The target is a thioesterase domain-containing protein from Gammaproteobacteria, or possibly one domain of it.

Target sequence: MSSFPRQPAAEQRPASFQEFIGLERWTDAGGVARVRLGHRPELMNYLQQLHGGVLMSVLDAAMAQAIRACLPDCSMVTIDMATHFMGSARGELRAVGRVVRRTRTICFCTAEICNEDGEVIAMASGSFRYRAAKP

Starting nanobody, numbered sequentially along the chain: QVQLVESGGGLVQPGGSLRLSCAASGFTFKKYIMNWYRQVPGQGLEWVTSINVEGISFYADSVKGRFTVSRDNPKSTVSLQMNSLKPEDTGVYYCMALHVWNPSPDHWGQGTQVTVSS

Predicted structure:
Amino acid sequence: MSSFPRQPAAEQRPASFQEFIGLERWTDAGGVARVRLGHRPELMNYLQQLHGGVLMSVLDAAMAQAIRACLPDCSMVTIDMATHFMGSARGELRAVGRVVRRTRTICFCTAEICNEDGEVIAMASGSFRYRAAKP
Amino acid sequence: QVQLVESGGGLVQPGGSLRLSCAASGFTFKKYIMNWYRQVPGQGLEWVTSINVEGISFYADSVKGRFTVSRDNPKSTVSLQMNSLKPEDTGVYYCMALHVWNPSPDHWGQGTQVTVSS
């Protein structure tokens, strides 16, 4: 953002979907892949619950972050994802992800979302094609 | 004060079994994902298994079918049954408590040595 002239929003930065919805991701000190999504009214459905697609996006991001935790410079694309919605979700979401198997080209991952009380809201498994960064 | 204390390590022959235990105190155990990691000589820290708050277990491919994780929430313990042990399973095994909502800091035990050797 310049300090003087205002630039068109599209040229200032491209918005990724994750950035647009306000998704935060990181690897903690123990190597755990984590995702946080703060409360956004725009993400709620008419029943004041988060859309299932939002939960899937958080789970996908958590699994992808788990791959980045062990392969920080790789490129990746989601191949498939299976999601179990286990509870209603409102407000902030927090998730963890995990790589359970890695081949030369595929990572198999799981993720789960919990609420503040420690209840599992949703879980996913998925696979990702990845390519390690070149030397 | 938070404590995780592993026990049950030792020396065992290939093909043998061991049962590790991790006793937890100082936090609400049932709200944590419990994990086992291992430090294998010549390798970094390796994730072995996790069991979530619903009791659903996940395993690294290298141990699937041989290891079984379980938790006893009333006793605040997590256990790891290790069967069909191989020399490559040798290492220091750590339990770790992970809270999805409140991440900082993770709680780690001191480790217990497992040696698989003839």

Every structure and every change in binding described here is a computational prediction, and none has been checked by experiment.

## Mutant 1

Q: The working design, the best so far, is the starting nanobody. In its CDR2, F58 rests on target T110 and M123, and Y59 grazes target V100. In what direction, if any, would F58→L + Y59→P move predicted binding?

A: Sharply downward, so both substitutions are dropped. No reliable complex emerges. Leucine removes an aromatic ring, and proline may distort the binder's strand, so either could be responsible.

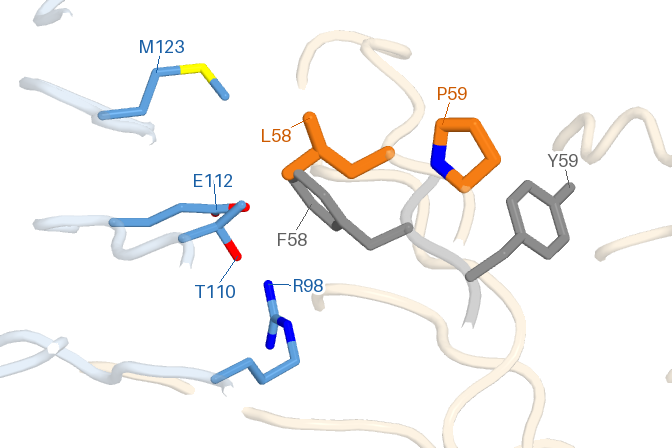
F58→L + Y59→P near target R98, T110, E112 and M123, with old side chains gray, new ones orange and target residues blue. These views use one predicted model apiece and draw its polar contacts as dashes; a bond that most other predictions lack is treated as absent in the text.

## Mutant 2

Q: In CDR3, W101 lies against target E92, R94, N115 and E116, with a backbone hydrogen bond to R94. Binder D106 sits near the like-charged target D28. If the working design acquires W101→R + D106→Y, which way would predicted binding move?

A: Far downward, and the pair is discarded. The binder's placement becomes uncertain. Losing tryptophan's broad surface may outweigh any relief of charge repulsion.

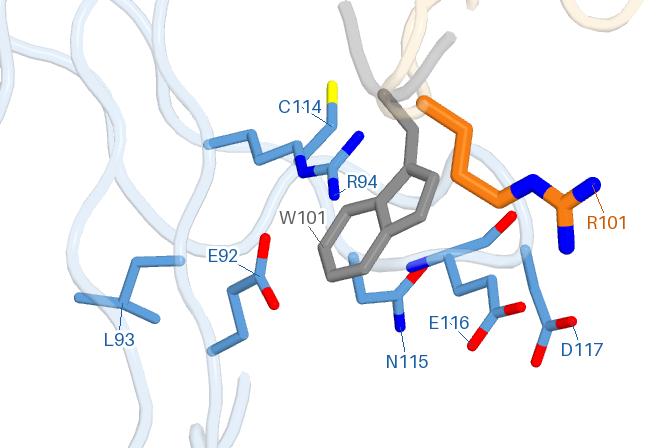
W101→R, overlaid on the earlier pose, near target E92, R94, N115 and E116.

## Mutant 3

Q: Binder F58 touches target T110 and M123, while in CDR3, L98 meets target V32 and P103 meets target R34. What is the predicted effect of F58→I + L98→Y + P103→E?

A: Unfavourable: modelled binding suffers, and the working design stands. I58 keeps only target T110. Y98 touches target V32 and V96 and hydrogen-bonds to target R98, E103 touches target W26 and R34, and binder W101 gains hydrogen bonds to the target backbone at C114 and N115. These gains do not explain the decline, though the missing ring at binder position 58 might.

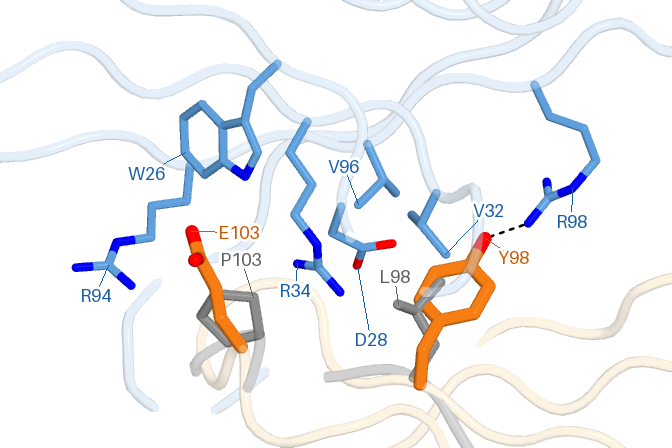
L98→Y + P103→E near target W26, V32, R34, V96 and R98.

## Mutant 4

Q: At the base of CDR3, M96 brushes target V32, and D106 lies near target D28. Does predicted binding survive M96→L + D106→E intact?

A: No, it weakens greatly, and neither is kept. With no dependable structure, the cause is unclear. Glutamate retains the negative charge near target D28, and branched leucine might disturb the loop's footing.

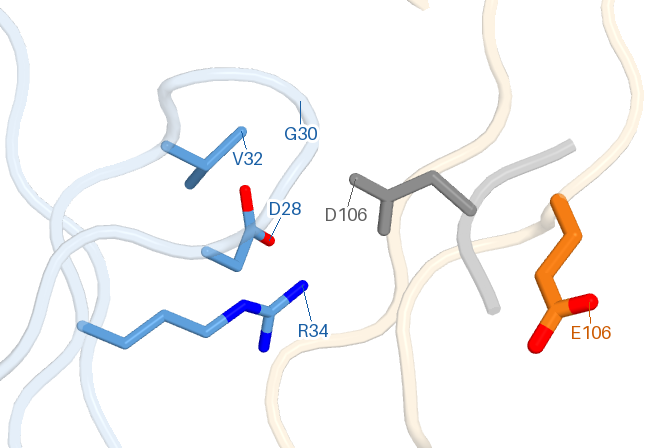
D106→E, overlaid on the earlier pose, near target D28, V32 and R34.

## Mutant 5

Q: In CDR2, E54 touches target V120, and F58 touches target T110 and M123. Binder W101 spans target E92, R94, N115 and E116. Does E54→V + F58→H + W101→H make the binder less effective in the prediction?

A: Yes, far less effective, so the mutant is set aside. Its position on the target is unresolved. Each histidine is smaller and more polar than the residue it replaces, which may cost packing. Valine's own effect cannot be separated.

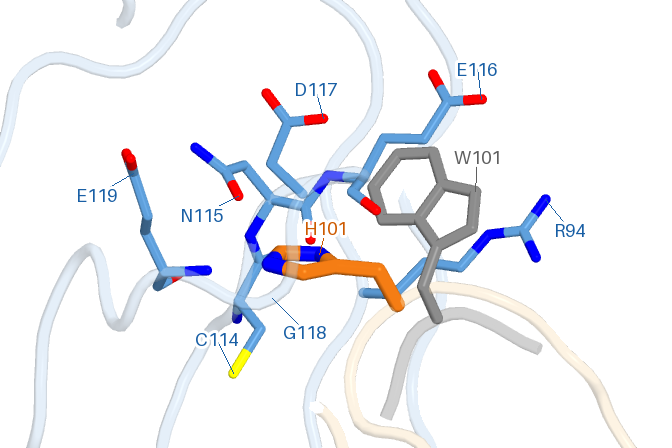
W101→H, overlaid on the earlier pose, near target R94, N115 and E116.

## Mutant 6

Q: In CDR1, I33 leans on target E112, while binder D106 neighbours target D28. Which way, if any, would I33→P + D106→S shift predicted binding?

A: Steeply downward, and the working design is unchanged. No trustworthy complex forms. Serine removes a like charge, but proline may bend the binder's backbone, and the aspartate may have a use that is not evident here.

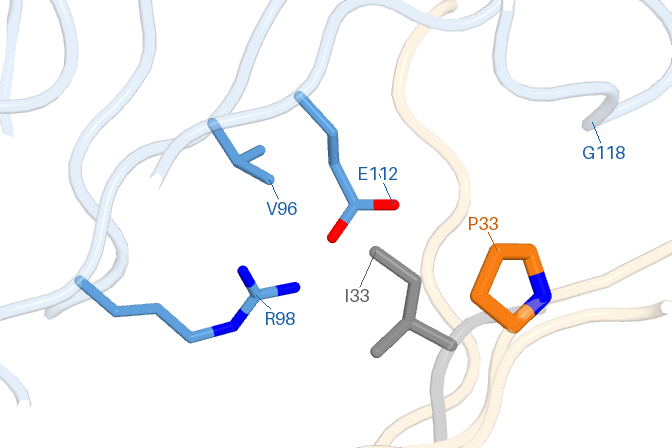
I33→P near target V96, R98, E112 and G118.

## Mutant 7

Q: Binder W101 covers target E92, R94, N115 and E116, and its neighbour N102 just reaches target R94. Suppose the working design takes W101→Y + N102→E: where would predicted binding go?

A: A long way down, so both are rejected. The model cannot settle on a binding mode. Tyrosine may be too small to replace tryptophan's double ring, and the new glutamate may be unwelcome near this partly acidic patch.

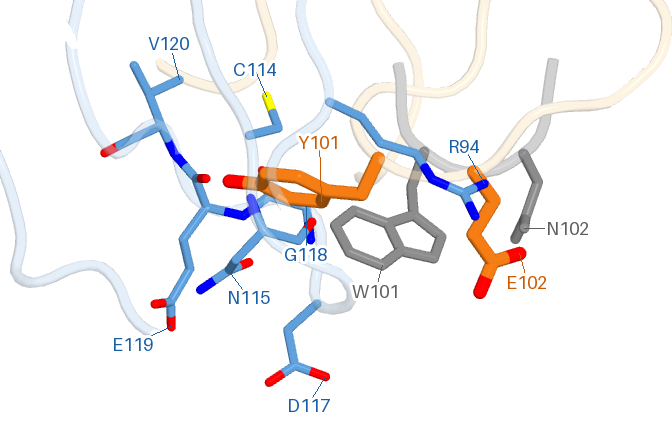
W101→Y + N102→E, overlaid on the earlier pose, near target R94, N115 and D117.

## Mutant 8

Q: In CDR1, K31 makes glancing contact with target D117, and in CDR3, L98 rests on target V32. How would you characterise the predicted effect of K31→R + L98→Y?

A: Strongly unfavourable, and neither goes forward. The predicted arrangement is unreliable. Arginine preserves the charge, and Y98 also appears in the weakened mutant 3, so its bulk is a suspect, though it is never tested alone.

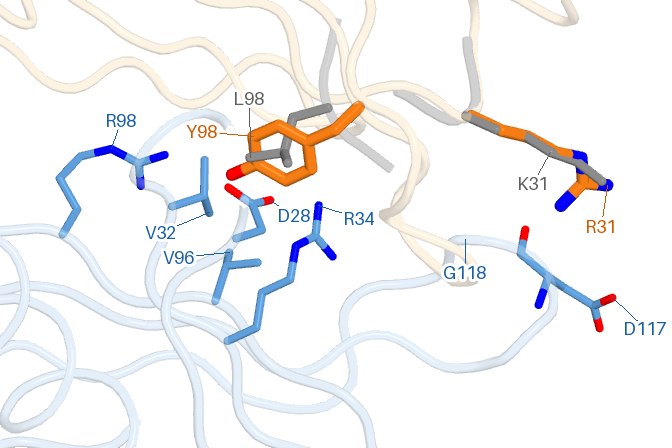
K31→R + L98→Y, overlaid on the earlier pose, near target V32, V96, R98 and D117.

## Mutant 9

Q: Binder F58 contacts target T110 and M123, and binder L98 contacts target V32. Does predicted binding come through F58→L + L98→V intact?

A: No, it weakens severely, and the starting sequence remains the working design. L58 touches only target T110, while V98 still reaches target V32. Both side chains stay hydrophobic but shrink, so they probably fill the interface less well.

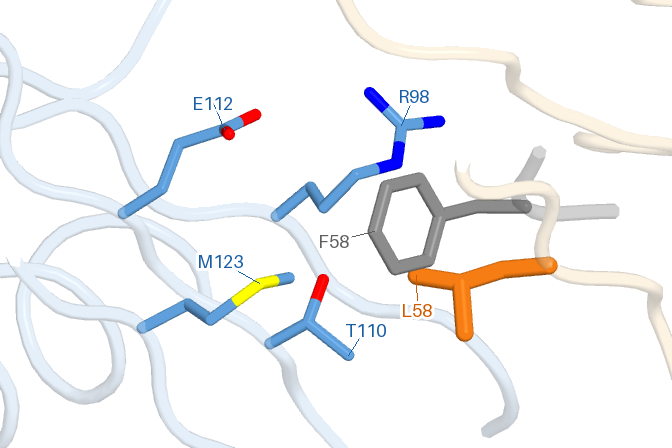
F58→L near target R98, T110, E112 and M123.

## Mutant 10

Q: In CDR2, V53 skims target G118 and V120, and E54 lies against target V120. Does V53→Q + E54→L render the binder less effective in the prediction?

A: No, more effective, and this becomes the working design. Q53 hydrogen-bonds to target E112 and the backbone of G118, and touches V120. L54 nestles against target M86 and V120. Elsewhere, binder K31 settles on target D117, and binder F58 loses target M123. An amide near polar partners and a hydrocarbon near a greasy patch both seem well matched, so neither gets sole credit.

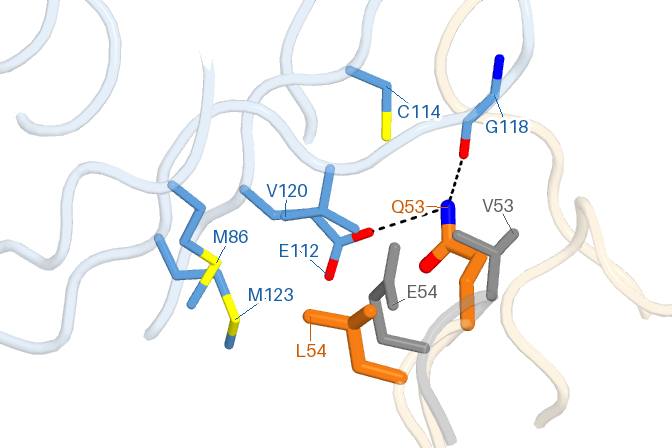
V53→Q + E54→L near target M86, E112, G118 and V120.

## Mutant 11

Q: In CDR2, S50 hydrogen-bonds to target R98, and N52 to target E112. Binder W101 still covers target E92, R94, N115 and E116. In what direction, if any, would S50→D + N52→T + W101→Q move predicted binding?

A: Sharply downward, so the working design remains mutant 10. No convincing complex appears. Aspartate could in principle pair with target R98, but threonine may not reach target E112, and glutamine lacks tryptophan's flat face.

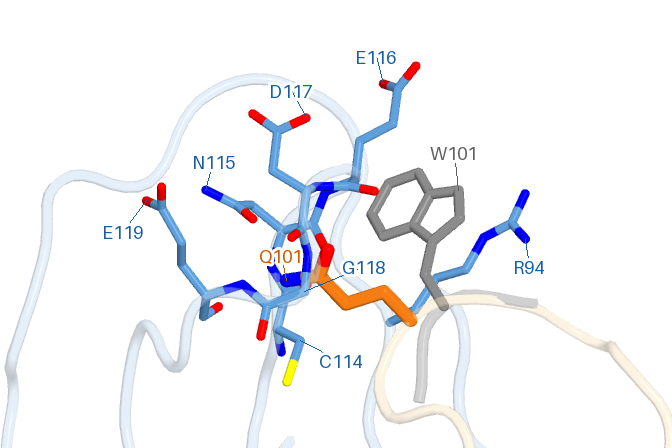
W101→Q, overlaid on the earlier pose, near target R94, N115 and E116.

## Mutant 12

Q: Binder I33 touches target E112. In CDR3, H99 and V100 both make backbone hydrogen bonds to target R34, and that valine sits among target R94, A95, V96, E112 and C114. With I33→H + H99→Q + V100→Y, which way would predicted binding move?

A: Far downward, and all three are dropped. The binder finds no clear seat. Tyrosine may overfill the valine's snug site, although the other substitutions could contribute.

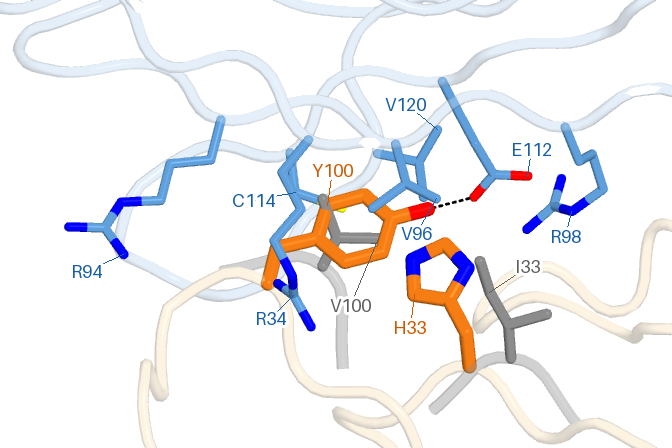
I33→H + V100→Y near target R34, R94, V96, E112 and C114.

## Mutant 13

Q: Binder F58 now lies on target V100 and T110. Binder H99 bonds through its backbone to target R34, which binder P103 also touches. What is the predicted effect of F58→Y + H99→F + P103→Q?

A: Favourable: modelled binding improves, and all three join the working design. Y58 keeps both contacts, F99 keeps the backbone bond and adds target G118, and Q103 meets target W26. Binder W101 now touches target C114 and hydrogen-bonds to the backbone of C114 and N115. Keeping a six-membered ring at binder position 58 while extending CDR3's contacts may explain the gain, though similar W101 bonds do not rescue mutant 3.

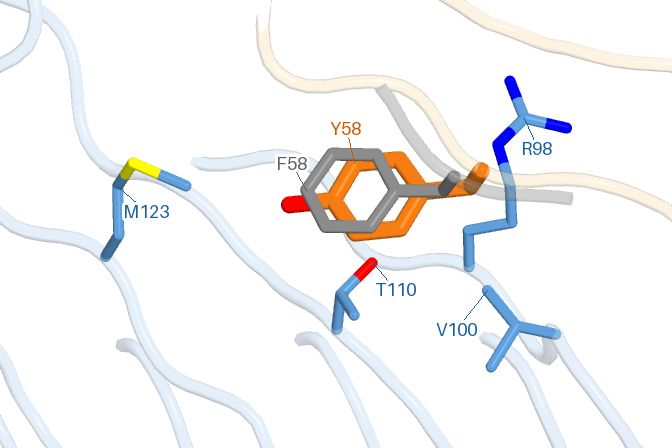
F58→Y near target R98, V100, T110 and M123.

## Mutant 14

Q: Binder N52 hydrogen-bonds to target E112. Binder W101 engages target E92, R94 and C114 through E116, and binder N102 makes a backbone bond to target R34. Does predicted binding survive N52→H + W101→N + N102→Q intact?

A: No, it falls steeply, and the working design remains mutant 13. The complex is too uncertain to read. Asparagine probably cannot cover the tryptophan's patch, and histidine may fit poorly beside target E112.

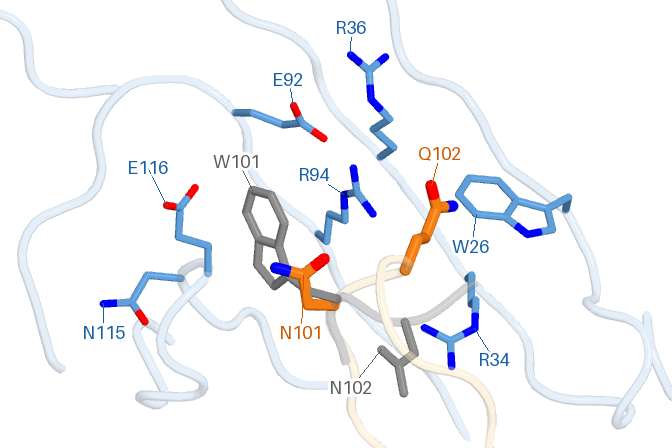
W101→N + N102→Q, overlaid on the earlier pose, near target R34, E92, R94, N115 and E116.

## Mutant 15

Q: Binder L54 touches target M86 and V120, while P105 in CDR3 has no lasting target contact. Does L54→I + P105→E leave the binder less effective in the prediction?

A: No, more effective, and both enter the working design. I54 keeps only target M86, and E105 makes no consistent contact. Binder Q103 gains a hydrogen bond to target W26 and touches R34. However, binder I33 loses target E112, and the hydrogen bonds from binder S50 to target R98 and binder Q53 to target E112 disappear. The contacts do not clearly explain the gain; replacing proline may let CDR3 settle differently.

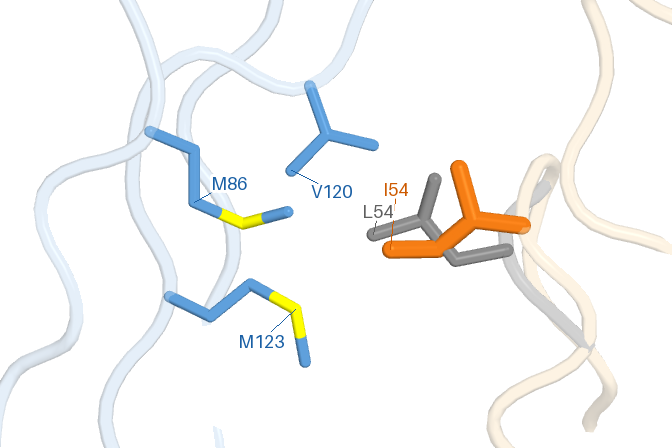
L54→I near target M86, V120 and M123.

## Mutant 16

Q: Binder N52 hydrogen-bonds to target E112. Binder V100 sits against target A95, V96 and C114, its backbone bonded to target R34. Which way, if any, would N52→T + V100→S move predicted binding?

A: Steeply downward, so neither is kept. No credible binding mode remains. Serine is probably too small and polar for the valine's site, and threonine may lose the bond to target E112.

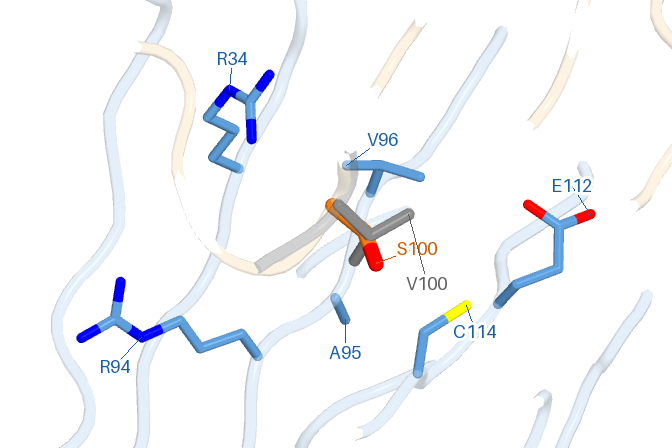
V100→S near target R34, A95, V96 and C114.

## What the predictions favor

The best design overall is mutant 15, which carries V53→Q + E54→I + F58→Y + H99→F + P103→Q + P105→E. Its interface is modelled with confidence, and it is predicted to bind far better than the start.

Final sequence: QVQLVESGGGLVQPGGSLRLSCAASGFTFKKYIMNWYRQVPGQGLEWVTSINQIGISYYADSVKGRFTVSRDNPKSTVSLQMNSLKPEDTGVYYCMALFVWNQSEDHWGQGTQVTVSS

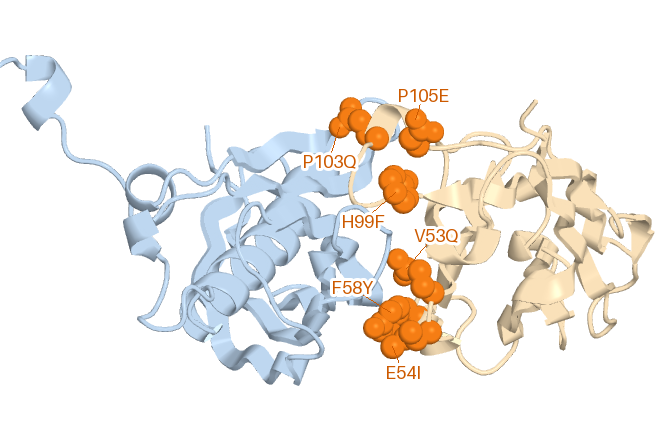
The final complex, with the target pale blue, the binder pale orange and side chains that differ from the start as orange spheres.

Substitutions always come in groups here, so each preference is an inference. In CDR3, the predictions favor tryptophan at 101, spread over target E92, R94, N115 and E116, and a compact hydrophobic valine at 100 against target A95, V96 and C114. The backbones of binder F99 and V100 bond to target R34. Leucine at binder position 98 suits target V32 and V96, and glutamine at 103 offers a hydrogen bond to target W26. Binder D106, though close to target D28, forms a salt bridge with target R34 in the final model.

In CDR2, they favor asparagine at 52 for target E112 and glutamine at 53 for the target's G118 backbone. Branched hydrophobic residues at 54 and 56 meet target M86 and M123, and phenylalanine or tyrosine at 58 lies by target T110. Binder K31 meets target D117, while the framework adds W47 against target R98 and V100, and D61 in a salt bridge with target R101.

The predictions argue against replacing binder N52, L98, V100, W101 or D106, putting aliphatic residues or histidine at 58, and introducing proline at 33 or 59. They favor keeping these anchors and refining the residues beside them.